Researcher: The target is the spore coat protein U/FanG domain-containing protein from Deinococcus: MGTGGGTPVPLTSARHFLPWRRGLTLVAATLVVSTLGGGAQAAVTCLLSASPLSFGAYDATRLTPTAASAPISVSCRATSLLDALTVPFQVSLGPGQGGSYAAQAMLGSPSGRLNYGLFTPLGARWGDGSDGTSTVGGAVLLPALLGSLGTTLLTVNGVIPAGQRPFAGTYSDAVTITVEF

The starting antibody Fv, numbered sequentially along its heavy (HC) and light (LC) chains, is: VH: EVQLVESGGALVQPGRSLRLSCAASGFTFDNYVMHWVRQAPGKGLEWVSGITPDGDYTGYADSVKGRFTISRDNAKNSLYLQVNSLRAEDTALYYCVKDLFDAHSADPYTPDSDYWGQGTLVTVSS VL: DIVMTQFPLSLPVTPGEPASISCRSSQSFLNSNSLALLDWYLQKPGQSPQLLIYLVSNRASGVPDRFSGSGSGTDFTLKISRVEAEDVGVYYCMQMHPYLTFGQGTRLEIK

Co-folded model of the target and the binder:
Amino acid sequence: MGTGGGTPVPLTSARHFLPWRRGLTLVAATLVVSTLGGGAQAAVTCLLSASPLSFGAYDATRLTPTAASAPISVSCRATSLLDALTVPFQVSLGPGQGGSYAAQAMLGSPSGRLNYGLFTPLGARWGDGSDGTSTVGGAVLLPALLGSLGTTLLTVNGVIPAGQRPFAGTYSDAVTITVEF
Amino acid sequence: EVQLVESGGALVQPGRSLRLSCAASGFTFDNYVMHWVRQAPGKGLEWVSGITPDGDYTGYADSVKGRFTISRDNAKNSLYLQVNSLRAEDTALYYCVKDLFDAHSADPYTPDSDYWGQGTLVTVSS
Amino acid sequence: DIVMTQFPLSLPVTPGEPASISCRSSQSFLNSNSLALLDWYLQKPGQSPQLLIYLVSNRASGVPDRFSGSGSGTDFTLKISRVEAEDVGVYYCMQMHPYLTFGQGTRLEIK
């Protein structure tokens, strides 16, 4: 039971002892698996994997943002090739359940909003290329070995702005991750 | 165009008080955390105090806690710092600083970034 | 209380050469997958400070790409790939846990 909820009370002589319990969990990833290979058969199998991004507690009395990061993994395996191979990819993030990159927010239970943003390693807003967002490109190197495996790690950076007054509770959003080969 | 204009700095004796003001324009003032940062002559930067967009929560550096009070008037787009019981070590140029954070945005680092005023000089001398 | 220590404190550089400024915090901000809240500022002579880098590695709007930031844990670095005359000034790192703390500053000069 979430008994640790403080109330957002606007007082003139503030007592700043009521931190809220909350967390962001980026729970859902839409896994898009592509095969690279010409002609009649698949030669490469790839898998997207992501850990939830958790911000921990958001303290509404803080004057500074709350930041966190999480890895996204693109792994590929050669199924029939012994030659070295470079598998290029692009990774995009969806806007979350609210449907808008401009108003990306976690939703509380039963109500409330907590605005947040997701950033590429280079500092741009991470999205699908629309609305001023960028996608992230990379490549997986497969060594010239039977059954070779390669993995590329990407970092998603999340930031929650200071100065918000969410009701106590748990906050979350689900962001689709799409990889294209 | 973002503008922050500080005022109220003066030459005063130790133990006296001043009220520093900062007039803000060119942005939605009540969306942003605001700060005071000071710089003693020839020295580095020292954060002094900050205040949330709605004014409900404040923070202070240990060196000024109990003596300084930050406030804001969002209807007037103004930030204030009441500086009491001034000491020689409070001598500094006091900057009004708009933080990067737009509390109503999904992007806490907006294209306009943070902005610093030109400062108002407080000199505490016998 | 967190102390931010910069080195060097004085950095004479020949124009066109690279420069590197280090910032060390007395305590790690990273607690499993947390991004450090670490910014870099430049104060040019006679001017107010201006943001160069936020969240360790992100260039602020209008900052040339010769500036880059990196680091994790307790150790952070600002690099200038080719110093130009306009880069003269004092560089500060700043952390935001829980309040703001600046490093002592690094004075970059053309020799």

Modeller: All structures and binding effects here are computed predictions, not measurements.

Researcher: Say whether HC D107S hurts or helps predicted binding.

Modeller: It helps. In CDR-H3, the aspartate only grazes target R125, whereas serine hydrogen-bonds to it. A small hydroxyl seems better placed here than a carboxylate, despite the arginine's positive charge. HC A106 also gains packing on target P161, though HC W47 loses target L63 and HC A103 loses target G163. This variant becomes the baseline.

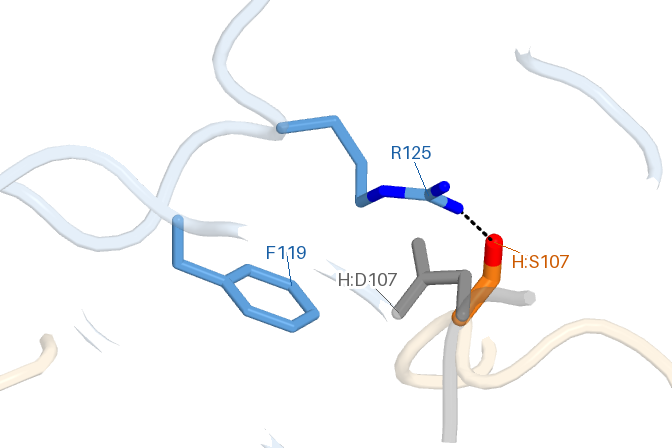
HC D107S beside target F119 and R125, with the old side chain gray, the new one orange and target residues blue. The close-ups each come from a single predicted structure, whose polar contacts are dashed; a bond that most other predictions lack is treated as absent in the text.

Researcher: In your view, is LC S34R/N58I a gain or a loss?

Modeller: A predicted gain. In CDR-L1, serine merely brushes target A67 and A68, while the longer arginine hydrogen-bonds to the backbone of target F55. In CDR-L2, isoleucine keeps the packing on target G123 but gives up asparagine's hydrogen bond to that backbone, as does nearby LC Y54. Those bonds appear dispensable, though neither mutation can take the credit alone. Both join the baseline.

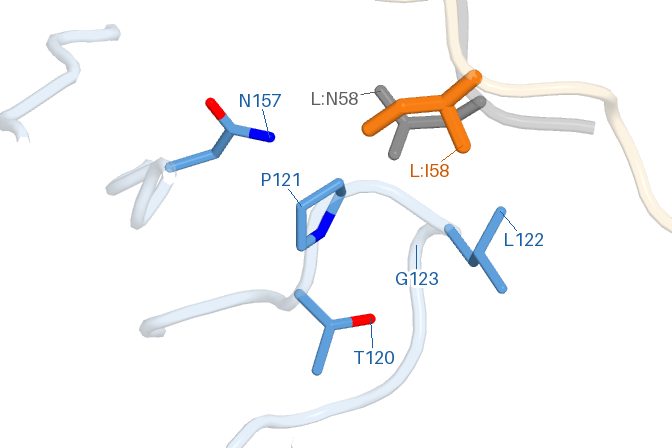
LC N58I beside target T120, P121, L122, G123 and N157.

Researcher: Gain, loss or no change from HC P53A with LC N33Q/I58F?

Modeller: A large predicted loss, so the baseline stays. In CDR-H2, alanine loses proline's packing on target G163; HC T52 also leaves G163, and HC Y57 leaves target A60. LC Q33 adds hydrogen bonds to the backbone of target P52 and S54, and LC F58 extends its packing to target P121 and N157, but LC R34 sits near the like-charged target R62. Loosening CDR-H2 may outweigh the new contacts, although the cause is not isolated.

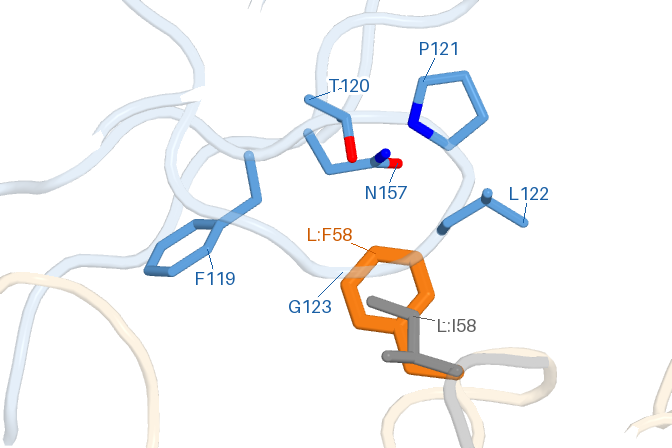
LC I58F with target F119 through G123 and N157.

Researcher: Does HC G50Y cost us anything in binding?

Modeller: Yes, predicted binding falls sharply, and the mutation is dropped. This CDR-H2 glycine lightly touches target L63. With tyrosine, the complex has no reliable modelled arrangement, so new contacts cannot be read. There is probably no room for a ring.

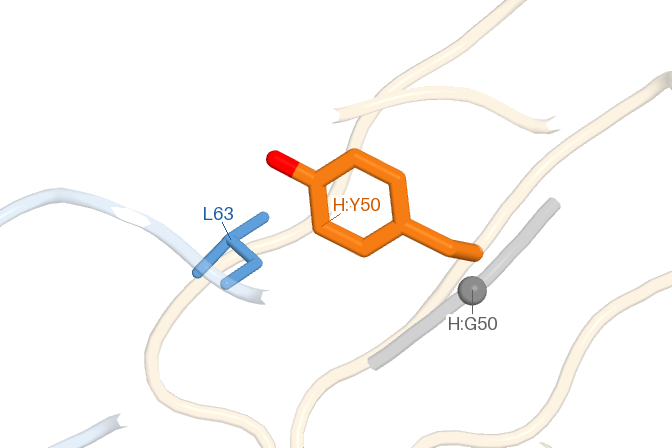
HC G50Y and target L63.

Researcher: Is binding worse or better with HC Y57F?

Modeller: Neither; it is predicted to be about the same. Both CDR-H2 rings pack on target A60 and T61, and phenylalanine trades a contact with target R15 for one with R165. The hydroxyl appears unnecessary, but the baseline keeps tyrosine.

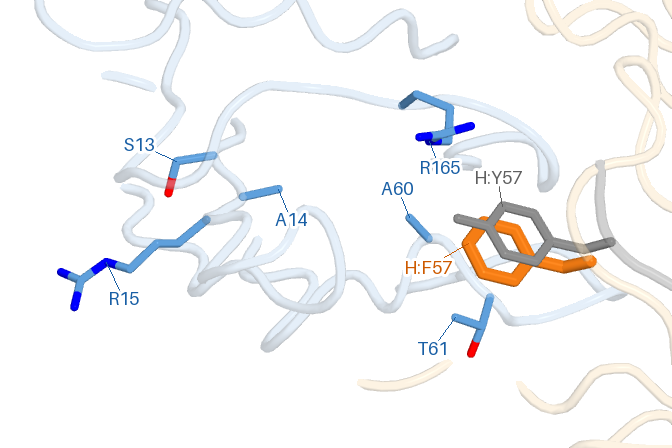
HC Y57F among target R15, A60, T61 and R165.

Researcher: Say whether HC H35I with LC R34P hurts or helps.

Modeller: It hurts predicted binding badly, and neither is kept. In CDR-H1, isoleucine loses histidine's faint contact with target L63. LC P34 cannot supply arginine's hydrogen bond to target F55, and LC N33 loses its backbone pairing with target S69. Proline's constrained backbone may distort CDR-L1, though the HC mutation could contribute.

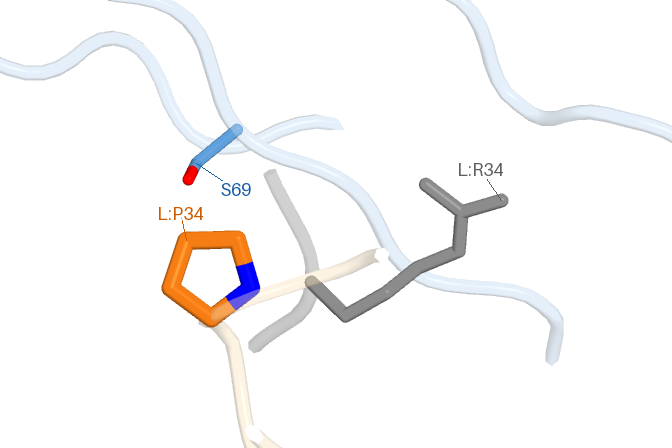
LC R34P near target S69, with the old binder laid onto the new pose.

Researcher: Would you call HC H35I/Y57W a gain or a loss?

Modeller: A predicted loss, leaving the baseline in place. HC I35 again makes no lasting target contact. Tryptophan keeps target T61 but loses R15 and A60, perhaps because the larger ring fits less well. H35I appears in both losing pairs, which makes it suspect without establishing its effect alone.

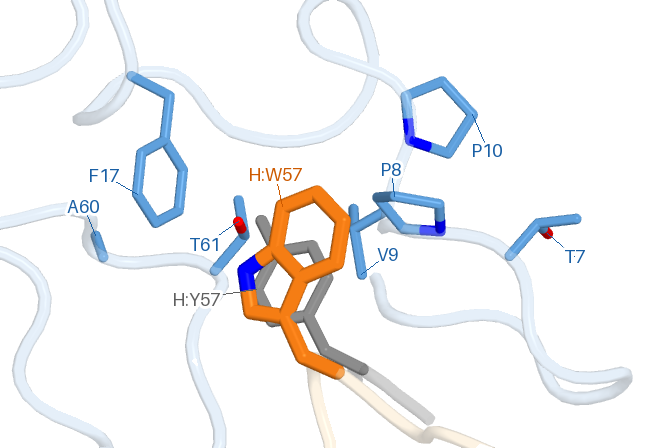
HC Y57W with target A60, T61 and nearby residues including V9, P10 and F17.

Researcher: Gain, loss or no change from HC D56E/H104K/S105T?

Modeller: A predicted gain, and all three enter the baseline. In CDR-H2, aspartate's salt bridge to target R165 gives way to glutamate packing against it, and HC Y57 now packs there too. In CDR-H3, positions 104 and 105 keep their backbone hydrogen bonds to target N115 and R125, respectively; such bonds can survive a change of side chain. The contacts do not clearly explain the gain or assign it to one mutation.

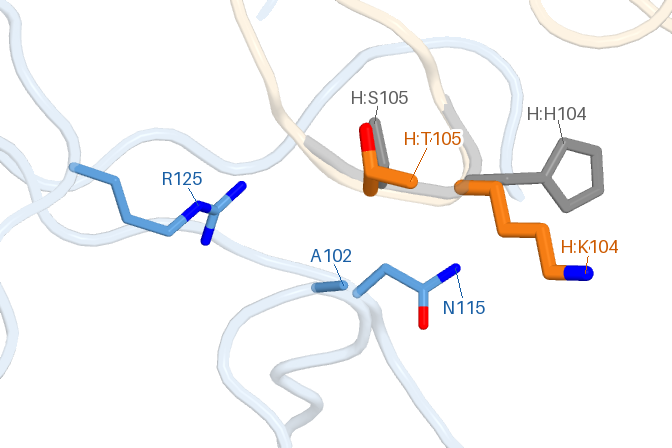
HC S105T and H104K with target A102, N115 and R125.

Researcher: Does LC M96G cost us anything?

Modeller: No, predicted binding holds. This CDR-L3 position loses methionine's packing on target T64 but keeps its backbone hydrogen bond there and adds one to target R62. LC L37 also comes to pack on T64, possibly compensating. With no clear gain, methionine stays.

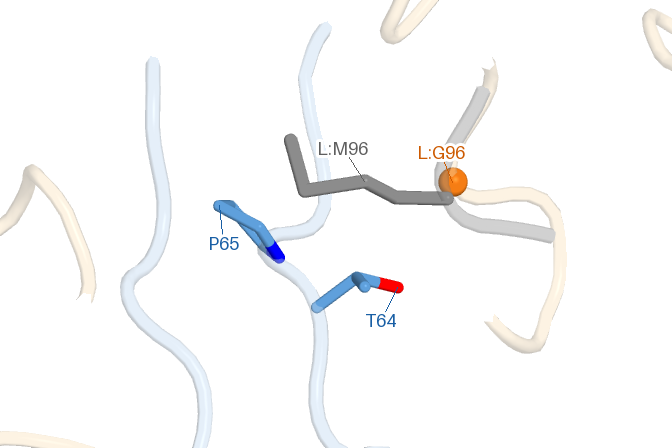
LC M96G beside target T64 and P65.

Researcher: Is binding worse or better with LC L30S/S32G?

Modeller: Neither, in the prediction. These CDR-L1 positions have no persistent target contact before or after, which probably explains why smaller residues matter little. The baseline is unchanged.

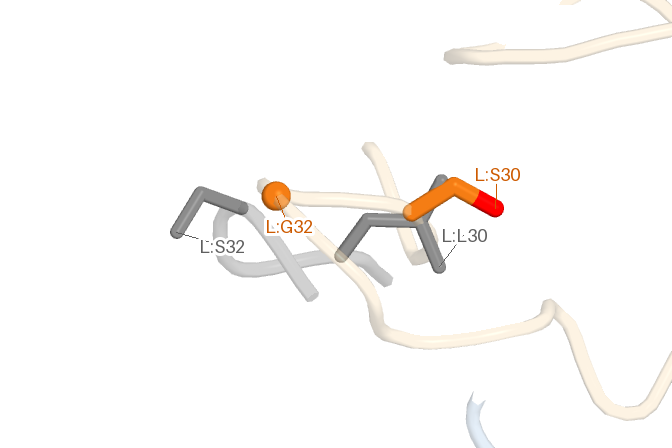
LC L30S and S32G, with no target residue close enough to be drawn.

Researcher: Say whether HC G50R with LC L55A hurts or helps.

Modeller: It hurts predicted binding severely, and both are discarded. The original HC glycine grazes target L63, and the CDR-L2 leucine grazes target A67 and V159; the variant has no dependable pose. Arginine and tyrosine differ chemically but are both large, suggesting crowding at HC 50. LC L55A may add to the loss.

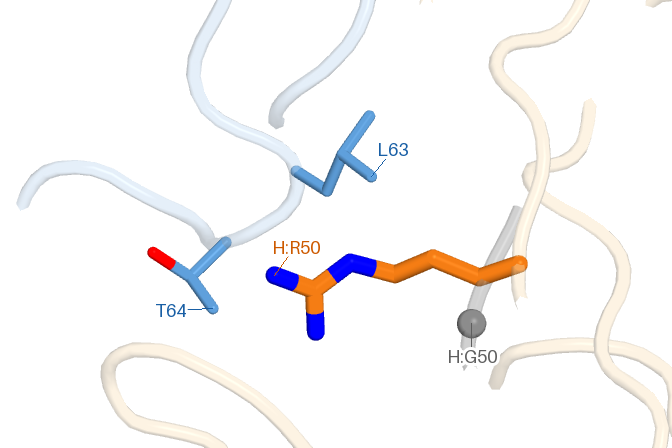
HC G50R with target L63 and T64.

Researcher: Is LC Y99E a gain or a loss, in your view?

Modeller: Seemingly neither; the prediction is a wash. The CDR-L3 tyrosine packs on target L63, while glutamate makes no stable contact. A charged group is a poor partner for leucine, yet this packing appears expendable. The baseline retains tyrosine.

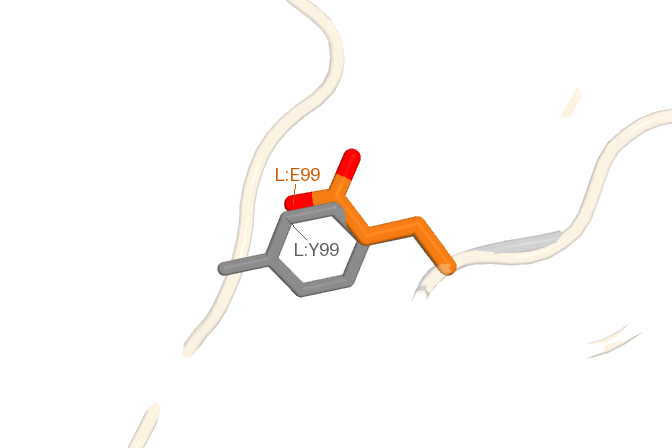
LC Y99E, with the old binder laid onto the new pose and no target residue close enough to be drawn.

Researcher: Gain, loss or no change from HC I51Y/Y57R?

Modeller: A large predicted loss, so neither carries forward. In CDR-H2, Y51 loses isoleucine's slight contact with target L63. HC R57 retains target T61 but loses A60 and R165, and a salt bridge gained between HC E56 and R165 does not rescue the variant. Arginine may replace the flat ring poorly, or the bulky Y51 may disturb the loop.

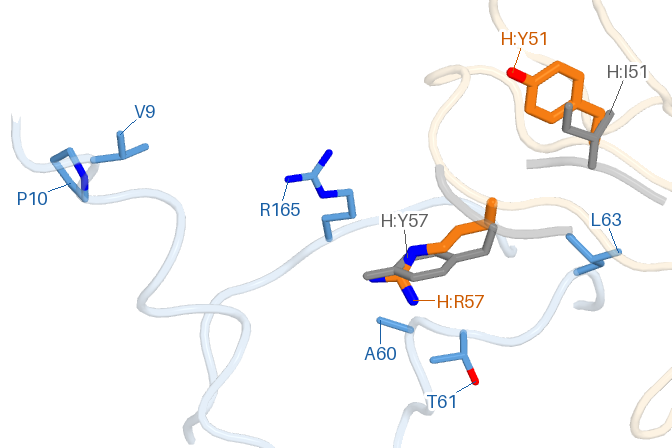
HC Y57R and I51Y with target A60, T61, L63 and R165.

Researcher: Does LC N31E/M96G/H97N cost us anything?

Modeller: No, predicted binding is about level, and the baseline stands. LC 31 stays off the target, and LC 97 only brushes target R62 with either side chain. LC G96 again keeps the backbone hydrogen bond to target T64, with LC L37 taking up the packing, while LC P98 loses its backbone bond there. This edge seems tolerant.

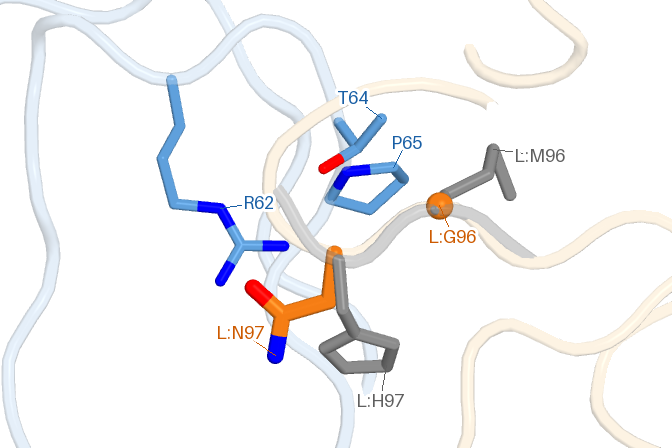
LC M96G and H97N with target R62, T64 and P65.

Researcher: Which design is best overall?

Modeller: The one carrying HC D56E/H104K/S105T/D107S and LC S34R/N58I. It has a confidently modelled interface and is predicted to bind far better than the start. Its sequence is: VH: EVQLVESGGALVQPGRSLRLSCAASGFTFDNYVMHWVRQAPGKGLEWVSGITPDGEYTGYADSVKGRFTISRDNAKNSLYLQVNSLRAEDTALYYCVKDLFDAKTASPYTPDSDYWGQGTLVTVSS VL: DIVMTQFPLSLPVTPGEPASISCRSSQSFLNSNRLALLDWYLQKPGQSPQLLIYLVSIRASGVPDRFSGSGSGTDFTLKISRVEAEDVGVYYCMQMHPYLTFGQGTRLEIK

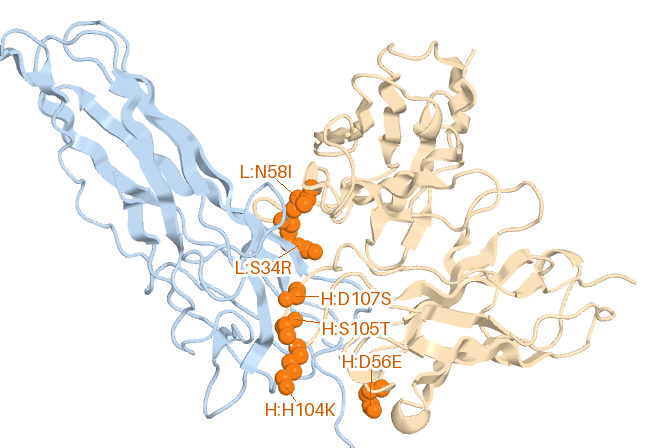
The whole final complex, with the target pale blue, the binder pale orange and side chains that differ from the start as orange spheres.

Researcher: What does this target want from a binder?

Modeller: The predictions favor a small hydroxyl at HC 107 for target R125, the only improvement traced to one mutation. Around it, the backbone of HC 103 to 105 bonds to target N115 and R125, while nonpolar HC F101, A106 and P108 pack on target P65, V159, Y116, P161 and F119. In CDR-H2, they favor keeping P53 against target G163, acidic residues at 54 and 56 beside target R165, and tyrosine or phenylalanine at 57 over target A60 and T61.

On the LC, L35 packs on target A67 and A68, and the backbone at 96 bonds to target T64 with either methionine or glycine. LC R34 and I58 are favored as a pair, although in the final model R34 lies near the positive target R62 and lacks its earlier bond to F55. The tested changes at LC 30 to 32, 97 and 99 make little difference.

Above all, the predictions favor avoiding bulk at HC 50. They also argue for caution with HC H35I, I51Y, P53A, Y57W and Y57R, and LC N33Q, R34P, L55A and I58F, each of which appears only in losing combinations.